# Minibinder interface review: pyridoxamine 5'-phosphate oxidase N-terminal domain-containing protein

The target was pyridoxamine 5'-phosphate oxidase N-terminal domain-containing protein.

Target sequence: MARTPDSIGAKALEFLSEYHLATLTTLRKDGSPHVVAVGFTWDGEAGLARVITFEGSQKTLNVERGGYAVVSQVDGGRWLTLEGPARVTREPADVREGERRYAARYREPRPNPRRVVIEIAVERVMGSVLDPI

Starting binder sequence: DEAEFQAIKRIYEHYARINRRAKRRALRLRMSPRKRRKVEKAFDDAREELEDRYEAVNQFGAIMTAEQYRKRFKRIVADALAEARRILRSRRR

The two are predicted to dock like this:
Amino acid sequence: MARTPDSIGAKALEFLSEYHLATLTTLRKDGSPHVVAVGFTWDGEAGLARVITFEGSQKTLNVERGGYAVVSQVDGGRWLTLEGPARVTREPADVREGERRYAARYREPRPNPRRVVIEIAVERVMGSVLDPI
Amino acid sequence: DEAEFQAIKRIYEHYARINRRAKRRALRLRMSPRKRRKVEKAFDDAREELEDRYEAVNQFGAIMTAEQYRKRFKRIVADALAEARRILRSRRR
């Protein structure tokens, strides 16, 4: 059964706060998956998963075409997948927020004048760290 | 560390430019829509790989020397050029 972000409880939130890289899956023009390592952050108040990236990257191009995106992190038997419609934002305030959250979880990102943010409006979650139904 | 990153960045920009220019040059030739799609794919695959590898260096750090990245990026573009030439010389439409 597909679950919504409302199902993200304390155990899942702790896992999302820990240092874990993840994979991001987006769809190429021909429908094939593009899967790469990313950092991401979860914003439960906005319902967003954020990935900072470069203008022109393949993940950016894939999302701009009306994207759907999936981010998944795994640590042994603990795993969590967040997915939904995604968009690219270039607004300075949005980029600063994405960079701030990334720095808080991981490390200060290298300066990048071409920075953009992929925002995933998470509608579906799956994972071993979700509370039981 | 920073000097190595800046070297890798310059190398990436160099080969990204070569790939982009090679794509434009190839697509100025007359060809069927099917061949056009295949030629575009060859260069687009190279661009994707160059960008993905460079972004990983930017976010996670280098795992090779700048010269090793140069050899890798050069190979990626060379393979795209070779594939594009193969498609253009093919008798199939």
């Amino acid at each position: 059964m597909a679950r919504t972000p409302d199902s993200i409880g304390a155990k899942a939130l702790e896992f999302l706060s820990e240092y874990h890289l993840a994979t991001l899956t987006t769809l190429r023009k021909d429908g094939s998956p593009h899967v790469v390592a990313v950092g991401f952050t979860w914003d439960g108040e906005a319902g967003l998963a954020r990935v900072i990236t470069f203008e022109g990257s393949q993940k950016t191009l894939n999302v701009e075409r009306g994207g759907y995106a999936v981010v998944s992190q795994v640590d042994g038997g603990r795993w969590l997948t967040l997915e939904g419609p995604a968009r690219v934002t270039r607004e300075p305030a949005d980029v600063r927020e994405g960079e701030r959250r990334y720095a808080a979880r991981y490390r200060e990102p290298r300066p990048n004048p071409r920075r953009v943010v992929i925002e995933i409006a998470v509608e579906r979650v799956m994972g071993s760290v979700l509370d039981p139904i | 560390d920073e000097a190595e990153f800046q070297a890798i960045k310059r190398i990436y920009e160099h080969y990204a430019r070569i790939n982009r220019r090679a794509k434009r040059r190839a697509l100025r030739l007359r060809m069927s829509p099917r061949k056009r799609r295949k030629v575009e794919k060859a260069f687009d695959d190279a661009r994707e790989e160059l960008e993905d590898r460079y972004e990983a260096v930017n976010q996670f750090g280098a795992i090779m020397t700048a010269e090793q990245y140069r050899k890798r990026f050069k190979r990626i573009v060379a393979d795209a050029l070779a594939e594009a030439r193969r498609i253009l010389r093919s008798r199939r439409r």

All structures and binding outcomes here were computed, with no experimental measurements behind them.

## Side chains facing the target's Arg28 and Arg110

Changing glutamate 48 to aspartate in the binder lowered its predicted affinity. On helix 2, Glu48 had formed a salt bridge with the target's Arg28 and rested against its His34 and Gln58. Aspartate kept only Gln58, probably for lack of reach, and new backbone hydrogen bonds from binder residues 58 and 59 to the target's Arg107 did not compensate.

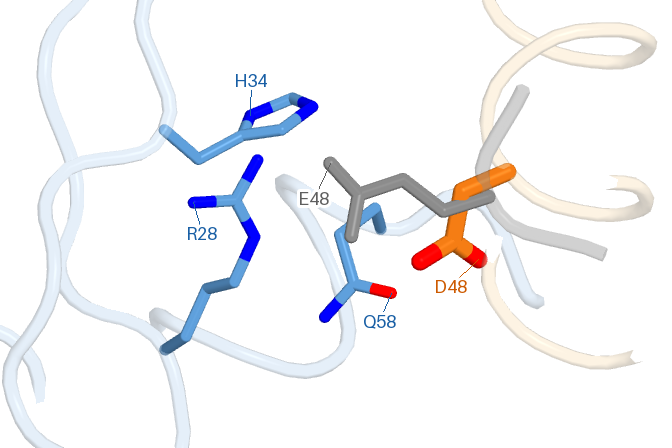
Glutamate 48 (gray) to aspartate (orange), with the target's Arg28, His34 and Gln58 in blue. These views use one predicted model apiece and draw its polar contacts as dashes; some don't hold up in repeat predictions, and the text doesn't count them.

The binder bearing glutamate 2 to serine, in helix 1, was predicted to engage the target about as tightly as the parent, the best design so far. The salt bridge to the target's Arg110 disappeared, perhaps offset by a new one between the binder's Glu51 and the target's Arg114.

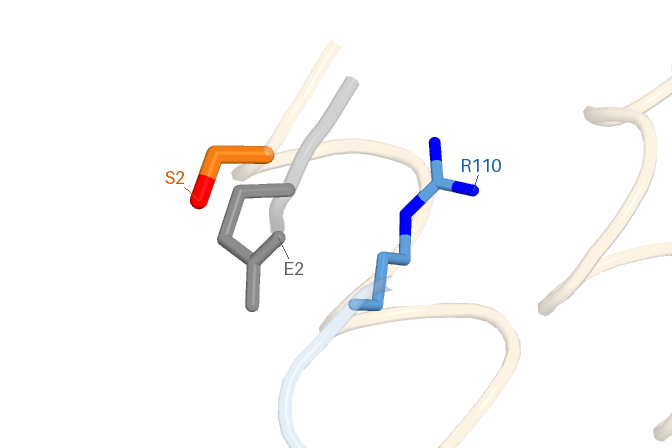
Glutamate 2 to serine, with the target's Arg110.

Against the target, the glutamate 2 to tryptophan mutant performed on par with the parent in the predictions. The large ring only grazed the target's Arg110, which also lost its contact with the binder's Asn58. Elsewhere, the binder gained links to the target's Arg114 and Arg107.

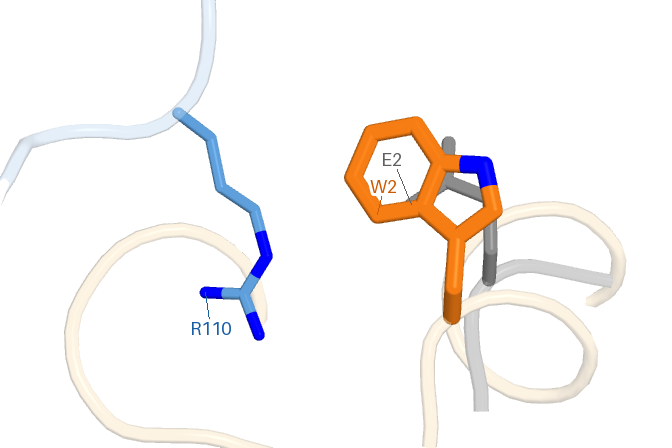
Glutamate 2 to tryptophan, with the target's Arg110.

## The target's nonpolar patch, His34 and Arg110

Introducing phenylalanine 60 to valine into helix 2 sharply lowered predicted affinity. Phe60 had lain against the target's Leu21, Ala37 and Val38, and the mutant could not be placed reliably on the target. Valine is also hydrophobic, but was probably too small to cover this patch.

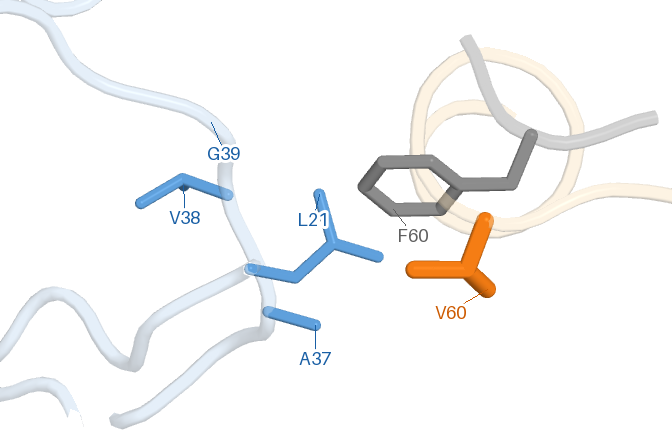
Phenylalanine 60 to valine, with the target's Leu21, Ala37, Val38 and Gly39.

With aspartate 52 changed to asparagine, the binder was predicted to hold the target less tightly than the parent. Asp52, on helix 2, had hydrogen-bonded to the target's His34, whereas asparagine merely brushed that residue and nearby Val36. The side chains are similar in size, suggesting that the carboxylate mattered.

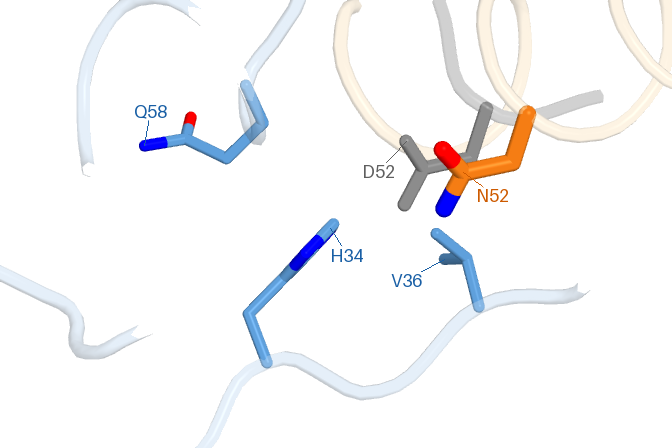
Aspartate 52 to asparagine, with the target's His34, Val36 and Gln58.

The phenylalanine 60 to asparagine mutant fared far worse than the parent in the predictions. Again, no dependable bound arrangement emerged. A small polar amide was presumably a poor substitute for an aromatic ring against the target's Leu21, Ala37 and Val38.

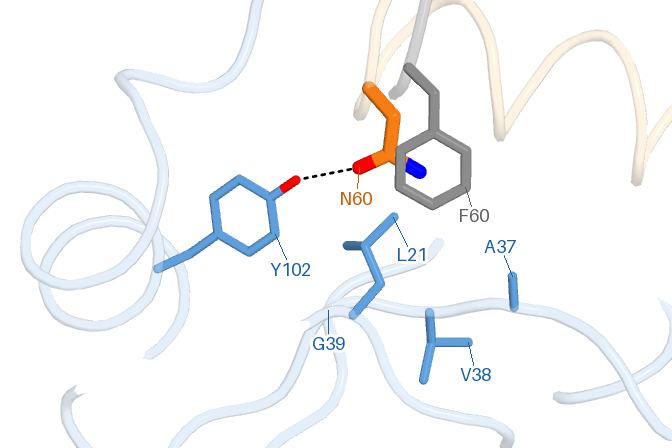
Phenylalanine 60 to asparagine, with the target's Leu21, Ala37, Val38 and Tyr102.

Changing glutamate 2 to glutamine left the binder's predicted affinity about the same. The neutral amide found no lasting partner, and the target's Arg110 lost both the salt bridge and its contact with the binder's Asn58. The binder's Glu51 again paired with the target's Arg114. Charge at position 2 appeared dispensable.

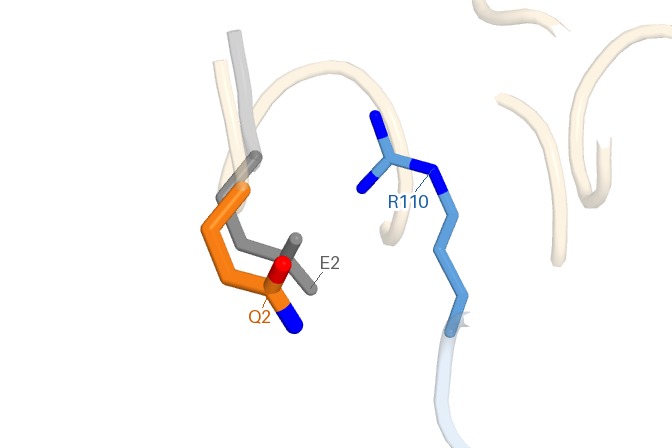
Glutamate 2 to glutamine, with the target's Arg110.

## The target's basic side chains

The binder bearing asparagine 58 to aspartate was predicted to engage the target more tightly than the parent, and became the new parent. On helix 2, Asn58 had simply leaned on the target's Arg110. Aspartate kept that contact and added a backbone hydrogen bond to it, plus a salt bridge with the target's Arg115. Negative charge plausibly suited this arginine-rich region.

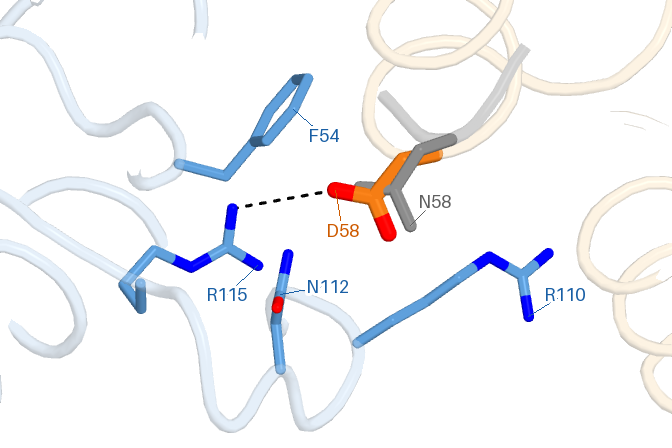
Asparagine 58 to aspartate, with the target's Phe54, Arg110, Asn112 and Arg115.

In the modelling, the glutamate 55 to glutamine mutant performed worse than this parent. The helix 2 residue still hydrogen-bonded to the target's Thr53 and touched its Phe54, but the salt bridge to its Lys59 became a hydrogen bond, which likely accounted for the decline. The binder's Tyr54 gained contact with the target's Phe54, while the binder's Asp58 lost its backbone bond to the target's Arg110.

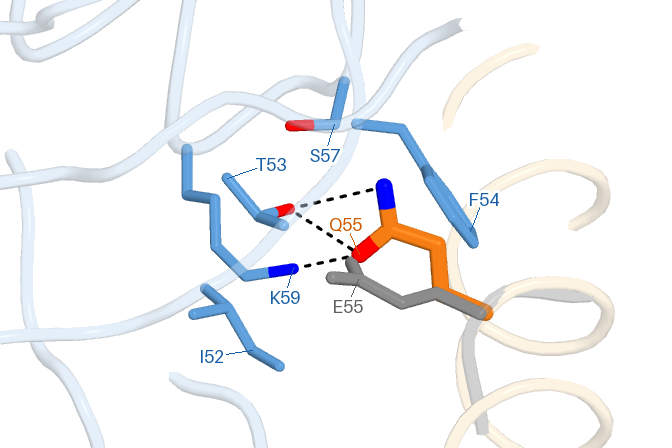
Glutamate 55 to glutamine, with the target's Thr53, Phe54 and Lys59.

Introducing phenylalanine 5 to valine into helix 1 roughly preserved predicted affinity. Valine sat against the target's Arg110 as the ring had, and the binder's Glu2 gained a salt bridge with the target's Arg107. The ring seemed unnecessary here, though the edit was not carried forward.

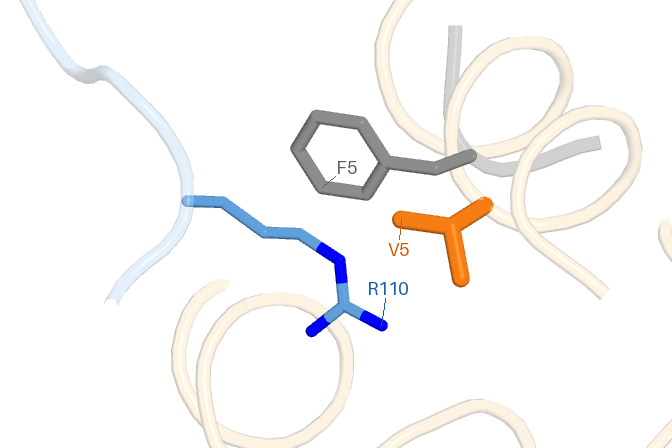
Phenylalanine 5 to valine, with the target's Arg110.

The binder bearing glutamate 48 to aspartate, now alongside Asp58, was predicted to bind less tightly than the parent. The shorter acid again lost the target's Arg28 and His34 while keeping its Gln58. Added contacts from the binder's Tyr54 and Asp58 to the target's Phe54 did not make up the difference.

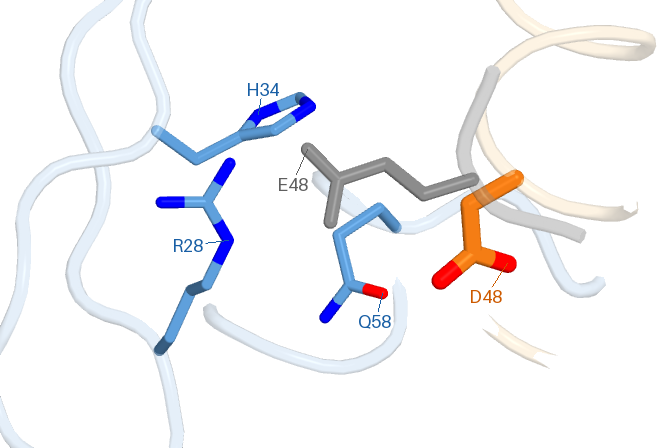
Glutamate 48 to aspartate, with the target's Arg28, His34 and Gln58.

## The target's strand and loop from Ile52 to Ser57

The glutamine 59 to methionine mutant, altered in helix 2, was computed to perform on par with the parent and was not kept. It traded a hydrogen bond to the backbone of the target's Ile52 for packing against that residue and the target's Tyr102, possibly an even exchange. Its own backbone bond to the target's Arg107 survived, while that from the binder's Asp58 to the target's Arg110 was lost.

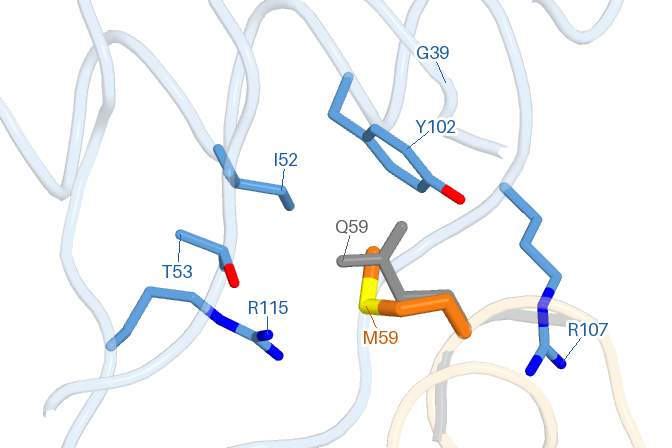
Glutamine 59 to methionine, with the target's Ile52, Tyr102 and Arg107.

Changing glutamate 51 to methionine in helix 2 raised predicted affinity, and this mutant became the parent. Glutamate had rested on the target's Phe54, whereas methionine lay along its Gly56 and Ser57. The binder's Tyr54 and Asp58 now contacted that phenylalanine. Glutamate may have fitted this spot awkwardly, so the gain could have come from its removal as much as from the new packing.

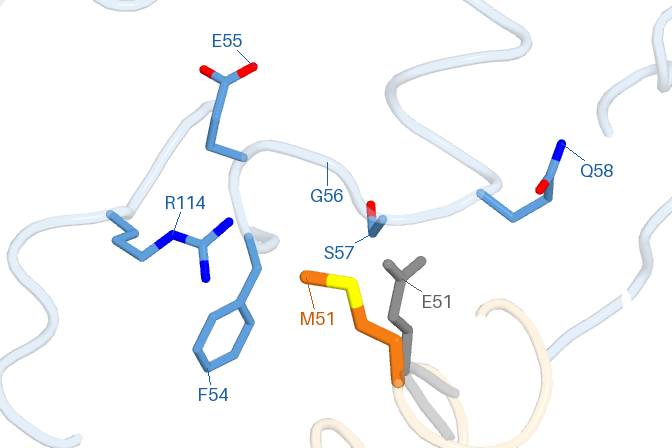
Glutamate 51 to methionine, with the target's Phe54, Gly56 and Ser57.

## Around the target's Arg110, His34 and Phe54

The binder bearing aspartate 58 to lysine was predicted to engage the target far less tightly than the parent. In this parent, Asp58 had touched the target's Phe54 and Arg110 and made backbone hydrogen bonds to its Arg107 and Arg110. Lysine retained only the phenylalanine contact, and the binder's Tyr54 lost its hold on that ring. Repulsion from the target's arginines was a likely cause.

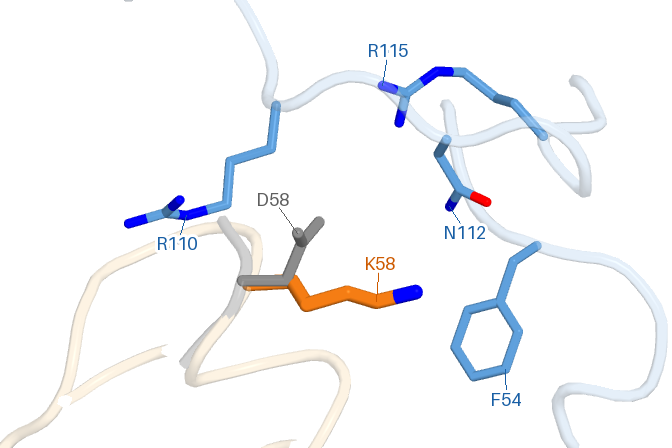
Aspartate 58 to lysine, with the target's Phe54, Arg110 and Arg115.

Against the target, the aspartate 52 to methionine mutant was predicted to perform far worse than the parent. Contact with the target's Val36 replaced the hydrogen bond to its His34. The binder's Glu48 also slipped off that histidine, and its Asp58 stopped packing against the target's Arg110. Nonpolar contact apparently could not replace the polar bond.

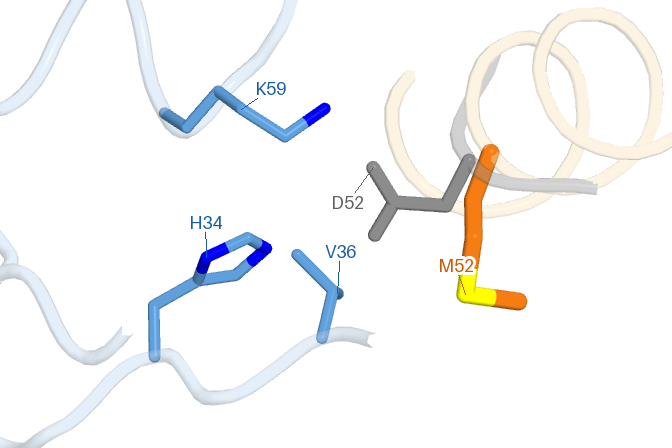
Aspartate 52 to methionine, with the target's His34, Val36 and Lys59.

Introducing glutamate 2 to aspartate kept the binder's predicted affinity about level, and the parent was retained. The shorter acid still formed the salt bridge with the target's Arg110, at a position that had already tolerated very different side chains.

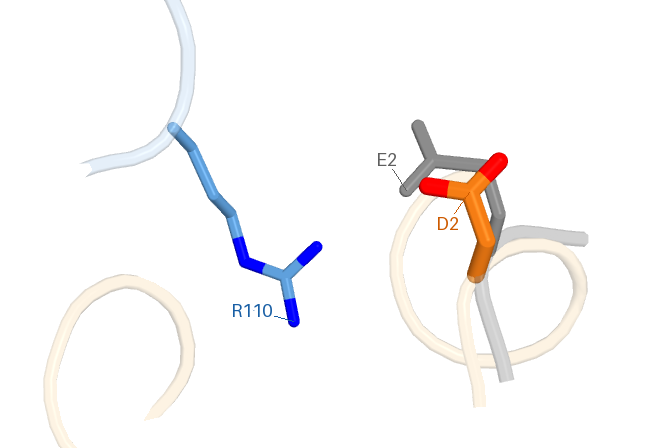
Glutamate 2 to aspartate, with the target's Arg110.

With aspartate 52 changed to tyrosine, the binder was predicted to hold the target less tightly than the parent. Tyrosine lost the bond to the target's His34 and made no persistent contact, while the binder's Glu48 switched from packing against that histidine to hydrogen-bonding with it. Since the bulkier tyrosine cost less than methionine, size alone seemed an unlikely explanation; the common loss was the carboxylate.

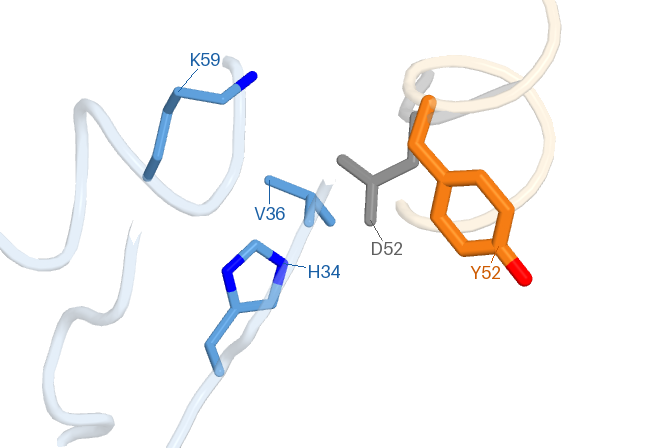
Aspartate 52 to tyrosine, with the target's His34, Val36 and Lys59.

The methionine 51 to aspartate mutant performed on par with the parent in the predictions and was not kept. Aspartate left the target's Gly56 and Ser57 for its Phe54, which lost contact with the binder's Tyr54 and Asp58. The binder's Arg47 also lost its hydrogen bond to the target's Gly56 backbone. In exchange, the binder's Asp58 formed a salt bridge with the target's Arg110, and the binder's Gln59 a hydrogen bond with the target's Tyr102. Position 51 thus did not appear to need a nonpolar residue, and the contacts did not clearly explain why glutamate had fared worse.

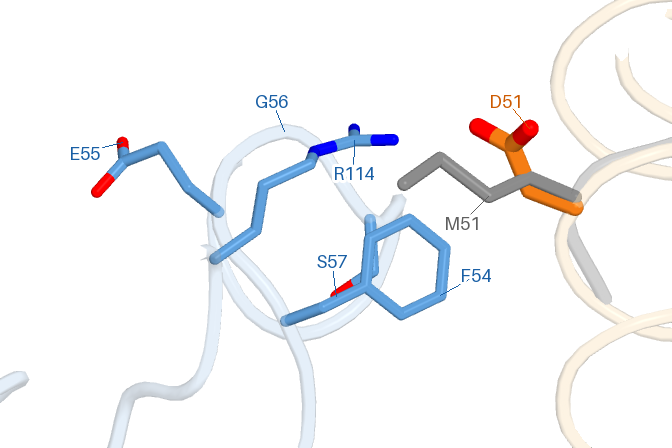
Methionine 51 to aspartate, with the target's Phe54, Gly56 and Ser57.

## The whole interface

The best design carried asparagine 58 to aspartate and glutamate 51 to methionine. Its predicted binding was far better than the starting binder's, and its interface was modelled with confidence.

Final binder sequence: DEAEFQAIKRIYEHYARINRRAKRRALRLRMSPRKRRKVEKAFDDAREELMDRYEAVDQFGAIMTAEQYRKRFKRIVADALAEARRILRSRRR

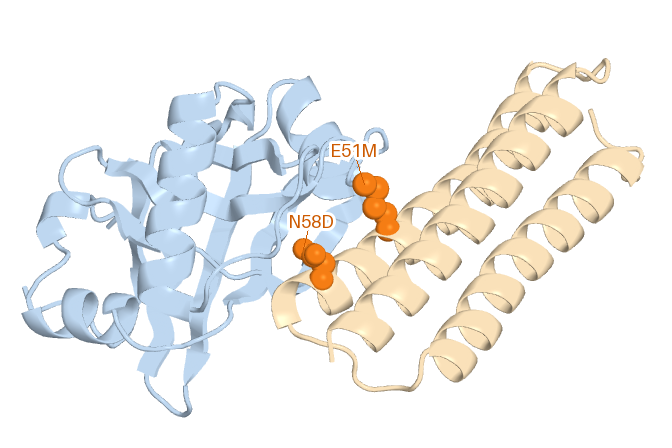
The final complex, with the target pale blue, the binder pale orange and the binder's edited Met51 and Asp58 as orange spheres.

The predictions favored an interface carried by the binder's helix 2, with a large hydrophobic ring at position 60 against the target's Leu21, Ala37 and Val38. They also favored well-placed acids on the binder: Glu48 reaching the target's Arg28, Asp52 bonding to its His34, Glu55 pairing with its Lys59, and Asp58 lying among its arginines. The salt bridge to the target's Arg115 was absent from the final model, so position 58 may have depended more on charge than on one partner.

Binder position 51 did better with methionine or aspartate than with glutamate, while positions 2, 5 and 59 tolerated the edits tried. The predictions argued against a small side chain at 60, a shorter acid at 48, a neutral replacement at 52 or 55, and a positive charge at 58.